# A nanobody interface on a PAAR repeat-containing protein

How does a binder grip a surface made mostly of loops, where charged and nonpolar side chains lie close together? Covering the nonpolar groups generally helps, but each polar group stripped of water needs a new partner. Here that surface belongs to a PAAR repeat-containing protein from Burkholderiaceae, and the binder is a nanobody.

Target sequence: MGKALVCNGDETTTGGHVIATASTMFDGERRIALDREMATCGNCPGEHPIKGTGTDMDEDGRASVLDGDRVLCPCGKNHVKAHPDAGCSA

Starting nanobody: QLQLVESGGGLVQAGGSLRLSCTASGSAYDMGWFRQGPGKEREFVAVILFDDGSTYYVDSVKGRFTISRDNAKNTLYLQMNSLKSEDTAVYYCAAPEDEESGIWAYWGKGTRVTVSS

Structure prediction before any mutation:
Amino acid sequence: MGKALVCNGDETTTGGHVIATASTMFDGERRIALDREMATCGNCPGEHPIKGTGTDMDEDGRASVLDGDRVLCPCGKNHVKAHPDAGCSA
Amino acid sequence: QLQLVESGGGLVQAGGSLRLSCTASGSAYDMGWFRQGPGKEREFVAVILFDDGSTYYVDSVKGRFTISRDNAKNTLYLQMNSLKSEDTAVYYCAAPEDEESGIWAYWGKGTRVTVSS
Repeated sequence: MGKALVCNGDETTTGGHVIATASTMFDGERRIALDREMATCGNCPGEHPIKGTGTDMDEDGRASVLDGDRVLCPCGKNHVKAHPDAGCSA
Repeated sequence: QLQLVESGGGLVQAGGSLRLSCTASGSAYDMGWFRQGPGKEREFVAVILFDDGSTYYVDSVKGRFTISRDNAKNTLYLQMNSLKSEDTAVYYCAAPEDEESGIWAYWGKGTRVTVSS
């Protein structure tokens, strides 16, 4: 069973949210996030890049972001969470 | 215990360049640079991943800073060009305890960078 894809506006484990505008792929109306796009963190100021691991579903070689992928912020505890209604996985 | 020692900080005029180094006492997984400016919380600057060498930067330093790594010397570098006063901070080298958690468990003592106008 693959992991769900994360989209723009999805939450993170520390209370942040995904900011993803680069891809042309959508899960319903929600834009799928790609590697190196940004997220906020409830513990850290600012926006931080996401390490996307969805190499099986990519856009021009840029991996998608899967449920549980890391946000590279100083606290080290911030991970993206796919929306419960996510319809796509990889 | 992995030990990390930063060097290369100093006083530089805006527009100038510095190269920071961080020597690890042994092999590390990912390595990264963080910084803490006066009166601010510690923030992410750049990271280089162990598995594929991918690099990630905070937007404010993209195109100006370059992270790199010499695995044979267990040394991480940060080339900082076109420095601005807002880059003034103590710069820290960091490494996670393990690849899976991503928790930055090991930190150097930091090296101070001051950018004068």

All complexes here are modeled, so every binding outcome is a prediction rather than a measurement. Numbering runs sequentially along each chain and follows no antibody scheme. Each step is made on, and compared with, the working design, meaning the best so far. The starting nanobody has no reliable placement on the target.

## The binder's framework and loops

Step 1 is V47L + D52E, and predicted binding is weaker. Each substitution adds one carbon, in the framework and the second binding loop (CDR2) respectively. Neither design docks convincingly, so contacts cannot explain the result, and both substitutions are dropped.

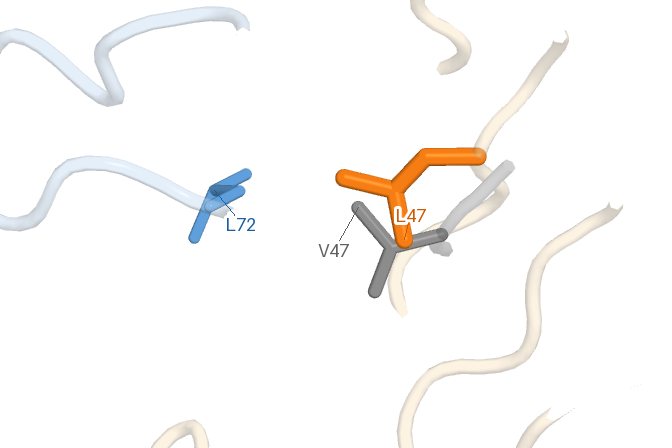
V47L beside target Leu72, with the old side chain in gray, the new one in orange and the target in blue. In every panel, a dashed line is a polar contact in that particular model; the text goes by what most predictions agree on, which may be fewer bonds.

Step 2, E99Y, ranks about level with the working design. An aromatic ring replaces an acid in the third binding loop (CDR3), but Tyr99 finds no lasting partner on the target. Glu99 stays.

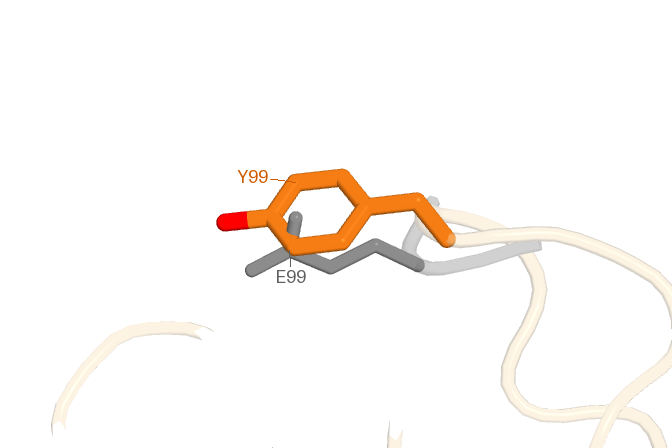
E99Y, with no target residue close enough to draw.

Step 3, Y56W + G102D, is computed to be unfavorable. It enlarges a ring just after CDR2 and adds a short acid to CDR3. The binder's placement is uncertain before and after, which leaves the cause open. The starting sequence remains the working design.

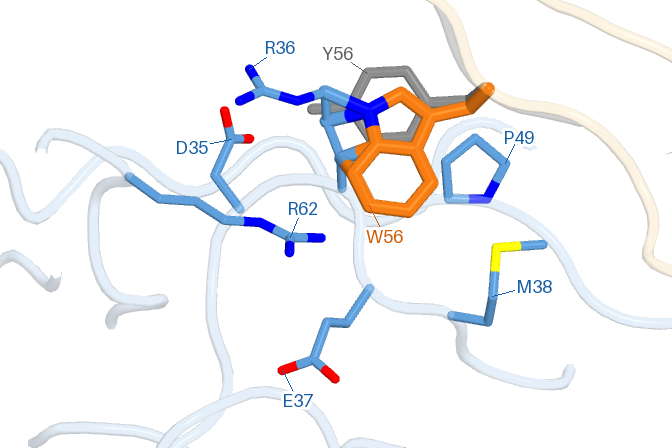
Y56W near target Asp35, Arg36, Met38 and Pro49, with the old binder laid onto the new pose.

With step 4, T55S + G102E, predicted binding is stronger. The nanobody now settles into a defined position, where its Glu102 lies against target Arg70, forms a salt bridge with it and hydrogen-bonds to His79. Binder Ser55 makes a backbone hydrogen bond with target Arg36. Glutamate offers reach and charge that glycine lacks, a plausible source of the gain, but this step cannot divide the credit. Both substitutions are carried forward.

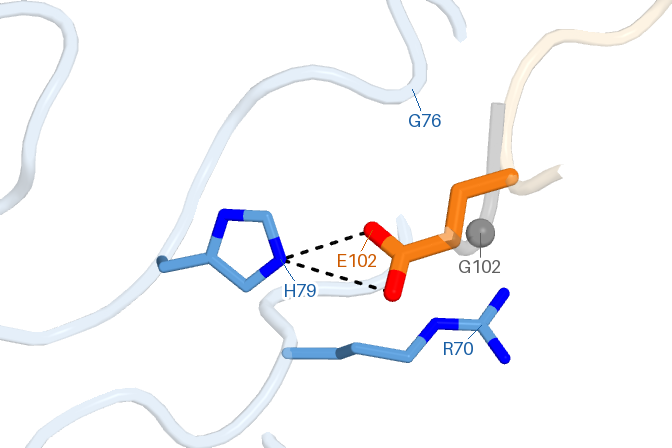
G102E with target Arg70, Gly76 and His79.

Step 5 makes D52E alone, and the rank is essentially unchanged. Binder Asp52 has a salt bridge to target Lys51, whereas the longer Glu52 holds no consistent contact. That particular bridge therefore seems dispensable. The working design keeps Asp52.

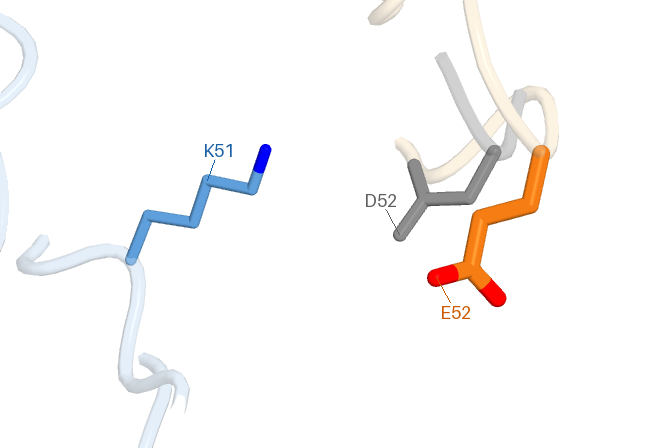
D52E with target Lys51.

## The target's loop from Arg70 to His79

Step 6, W104F, ranks higher. Both rings rest on target Pro74, but Phe104 adds a hydrogen bond between its own backbone and the proline's. Elsewhere, binder Phe44 moves from target Leu72 to His48, binder Val58 meets target Met38, and binder Lys62 approaches the like charge of target Arg62. The smaller ring may let CDR3 sit closer and the binder adjust around it. Phe104 joins the working design.

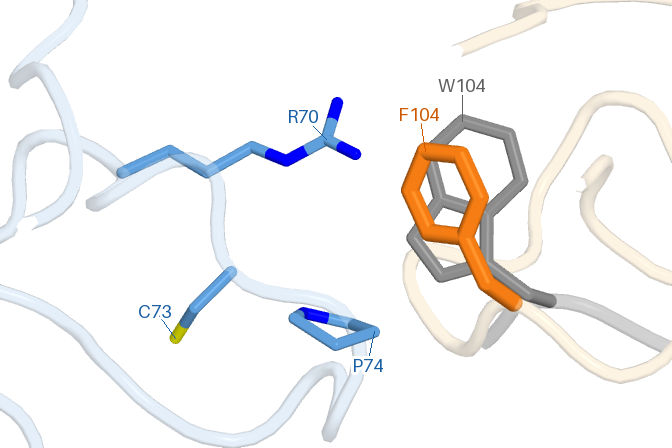
W104F with target Arg70, Cys73 and Pro74.

In step 7, E102T, predicted binding is much weaker. Glu102 touches target Gly76 as well as pairing with Arg70 and His79; with threonine, the complex is no longer well defined. This short, branched, neutral side chain probably cannot serve the same partners. Glu102 stays.

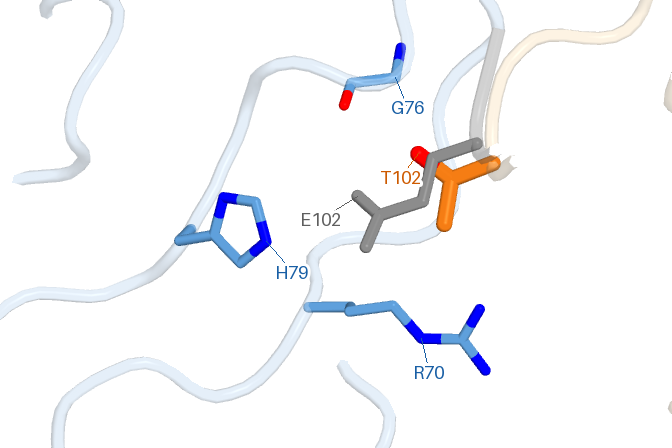
E102T with target Arg70, Gly76 and His79.

Step 8, E102S, ranks far lower and is discarded. The binder again loses its reliable placement. Serine is unbranched, so branching alone is unlikely to explain the threonine result. The simpler inference is that a hydroxyl near the backbone cannot replace a carboxylate extended toward target Arg70 and His79.

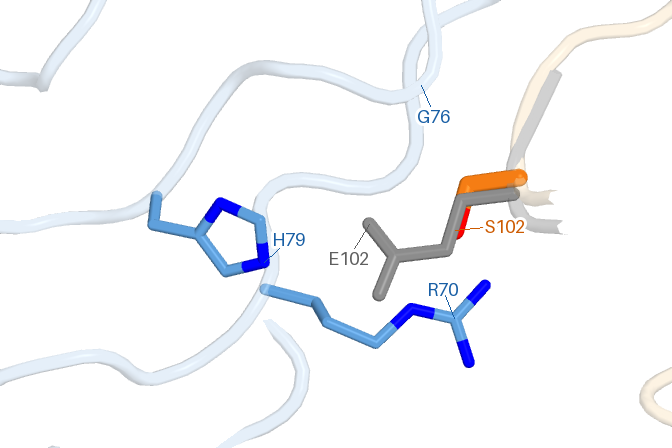
E102S with target Arg70, Gly76 and His79.

## The surface around target Leu72

Step 9, L49Q, is computed to be strongly unfavorable. Binder Leu49 nestles against target Lys51 and Leu72, while the glutamine variant cannot be placed with confidence. A leucine and the hydrocarbon stem of a lysine make a greasy surface, which probably repays a polar amide poorly for lost water. Leu49 is retained.

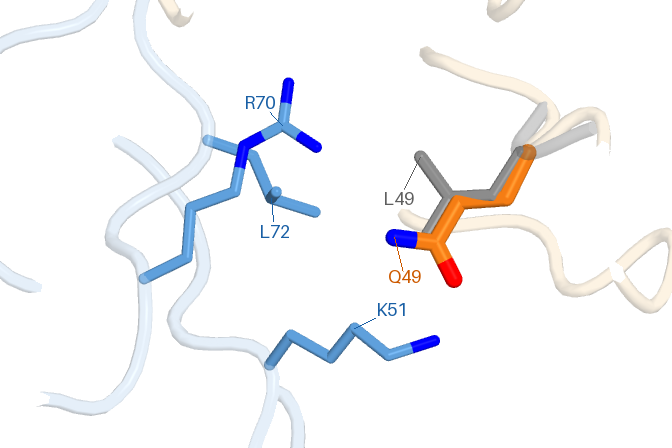
L49Q near target Lys51, Arg70 and Leu72, with the variant laid onto the earlier design's pose.

Step 10 combines V47E + E102Y, and predicted binding is far weaker. A charge replaces binder Val47, which leans on target Leu72, while the acid paired with target Arg70 becomes a neutral ring. No convincing complex results. Either change could be responsible, and neither is kept.

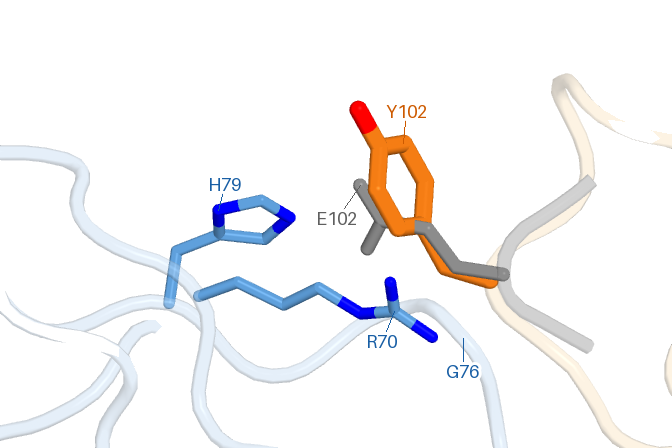
E102Y near target Arg70, Gly76 and His79, with the variant laid onto the earlier design's pose.

Step 11, Y56E, ranks much lower. Binder Tyr56 hydrogen-bonds to target Asp35 and lies against Asp35, Arg36, Pro49, Lys51 and Leu72; with glutamate, the docking becomes uncertain. An acid might seem suited to the two basic neighbors, but it probably cannot replace the ring's broad surface and may repel Asp35. Tyr56 stays.

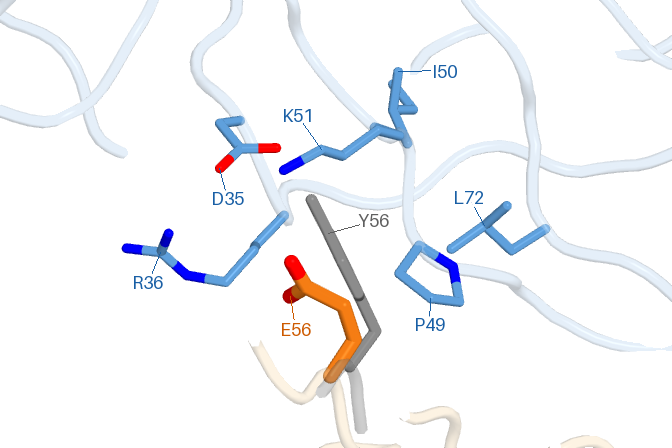
Y56E with target Asp35, Arg36, Pro49, Ile50, Lys51 and Leu72.

Step 12, D30P + E102Y, is computed to be highly unfavorable. Binder Asp30 and Glu102 each form a salt bridge with target Arg70, and both bridges disappear. Pro30 makes no stable contact, while Tyr102 lies on target Arg70 and Leu72 without the hydrogen bond to His79. Binder Phe44 and Val58 also leave target His48 and Met38. Aromatic packing appears not to make up for the lost charge pairing, though the two substitutions are not separated here. Both are dropped.

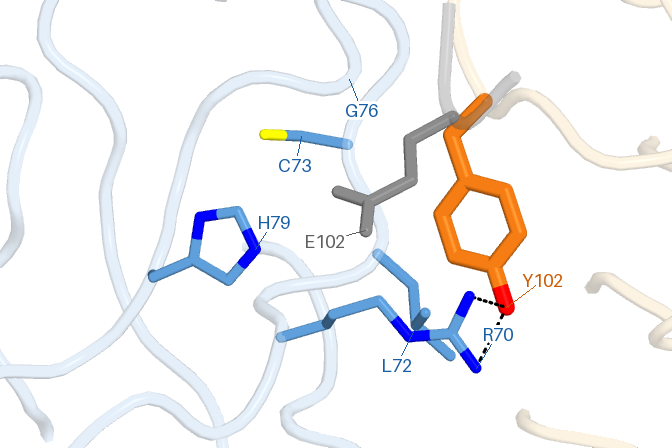
E102Y with target Arg70, Leu72, Cys73, Gly76 and His79.

## The edge at target Cys75

Step 13 is I103R, and predicted binding is stronger. Binder Ile103 only grazes target Pro74, Cys75 and Gly76, whereas Arg103 settles against Cys75. No salt bridge appears, so the benefit may come from a longer, more flexible chain reaching the loop. Arg103 is carried forward.

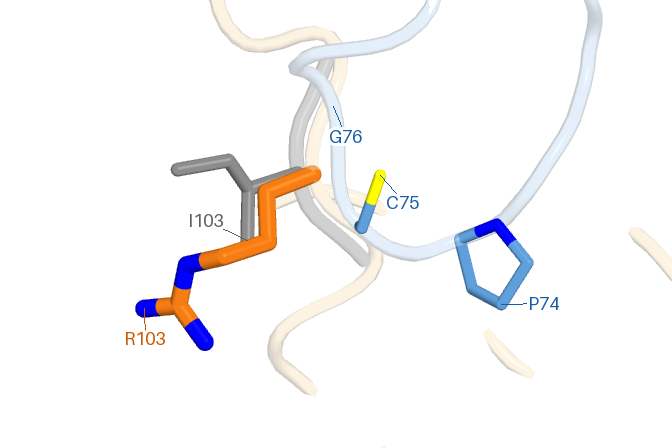
I103R with target Pro74, Cys75 and Gly76.

Step 14, R103M, leaves predicted binding about the same. Neutral Met103 rests on target Cys75 as arginine does, supporting the idea that reach and flexibility matter here more than charge. The working design keeps Arg103.

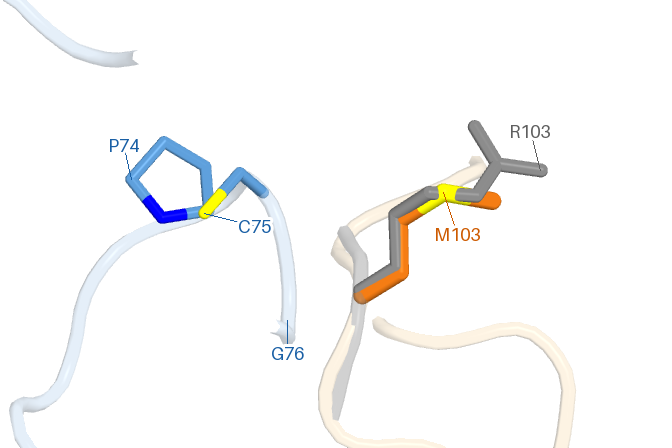
R103M with target Pro74, Cys75 and Gly76.

## Around target Arg70 and Lys51

Step 15, A28V + P96V, is computed to be favorable. Binder position 28 has no persistent target contact with either residue, and Val96 just brushes target Arg70, where Pro96 has no steady partner. Binder Lys62 is no longer close to target Arg62, and binder Tyr56 loses its packing against target Asp35 but keeps the hydrogen bond. These small shifts do not clearly explain the gain; altered loop shape or eased repulsion may contribute. Both valines are kept.

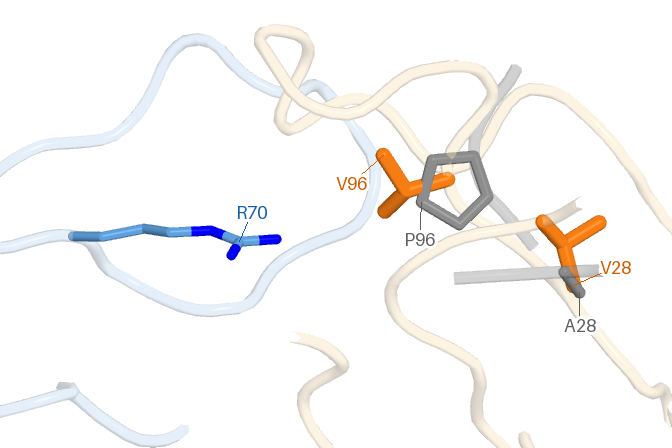
P96V and A28V, with target Arg70.

For step 16, L49D + Y56Q, predicted binding is much weaker. Binder Leu49 and Tyr56 jointly cover target Lys51 and Leu72, and with these polar replacements the binder has no dependable position. This agrees with the earlier single substitutions at both positions, suggesting that the patch needs nonpolar cover. The pair is discarded.

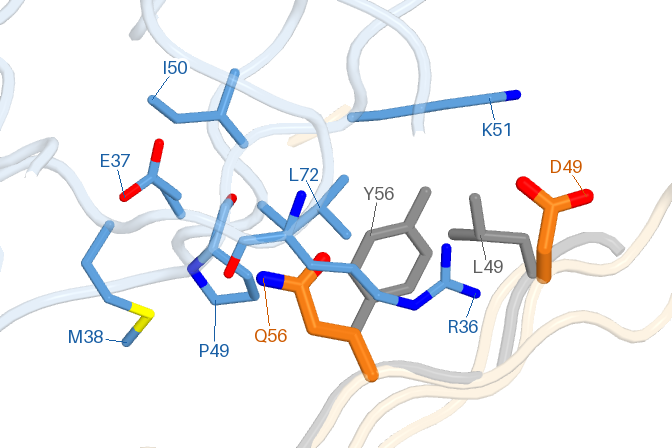
Y56Q and L49D near target Arg36, Pro49, Lys51 and Leu72, with the variant laid onto the earlier design's pose.

Step 17, D30Y, ranks far lower. The salt bridge from binder Asp30 to target Arg70 gives way to a ring that only skims Arg70 and Leu72. Binder Glu102 also loses its salt bridge and backbone hydrogen bond to Arg70, and binder Asp51 loses its bridge to target Lys51. A new contact between binder Phe104 and target Cys73 does not compensate. Asp30 seems to support a wider charge network, and it stays.

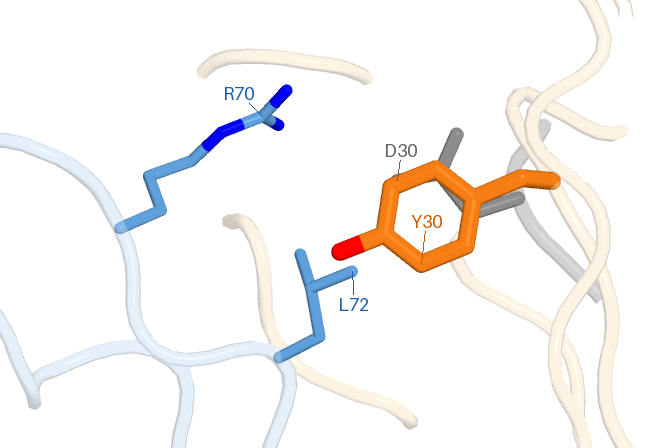
D30Y with target Arg70 and Leu72.

## The whole interface

The best design is the one from step 15, carrying A28V + T55S + P96V + G102E + I103R + W104F. It ranks far higher than the start, and its interface is modeled with confidence.

Final nanobody: QLQLVESGGGLVQAGGSLRLSCTASGSVYDMGWFRQGPGKEREFVAVILFDDGSSYYVDSVKGRFTISRDNAKNTLYLQMNSLKSEDTAVYYCAAVEDEESERFAYWGKGTRVTVSS

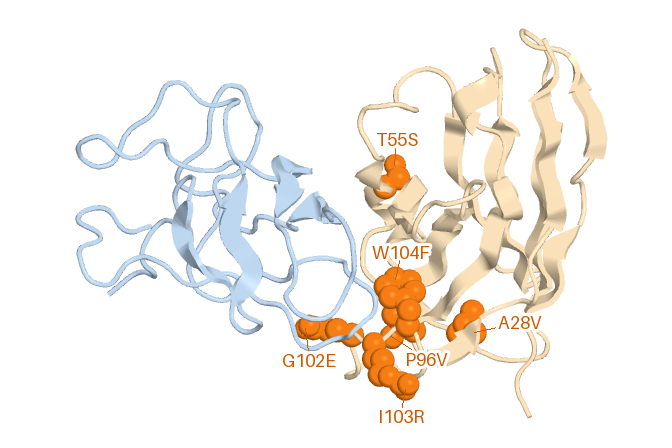
The whole final complex, with the target pale blue, the binder pale orange and side chains that differ from the start as orange spheres.

The predictions favor acids at binder positions 30 and 102, both paired with target Arg70, with Glu102 also reaching His79. They favor nonpolar Leu49 and aromatic Tyr56 over target Lys51 and Leu72, with the tyrosine hydrogen-bonded to Asp35. Binder Asp51 and Ser55 add polar links to target Lys51 and Arg36, though neither is tested alone.

At target Pro74, which binder Phe34 and Trp107 also cover, the models prefer phenylalanine to tryptophan at binder position 104. Beside it, position 103 suits a long, flexible side chain, arginine or methionine, against target Cys75. The changes to avoid, by these predictions, are trading the acids at 30 and 102 for small neutral or aromatic residues, and placing acids or amides at 49 and 56.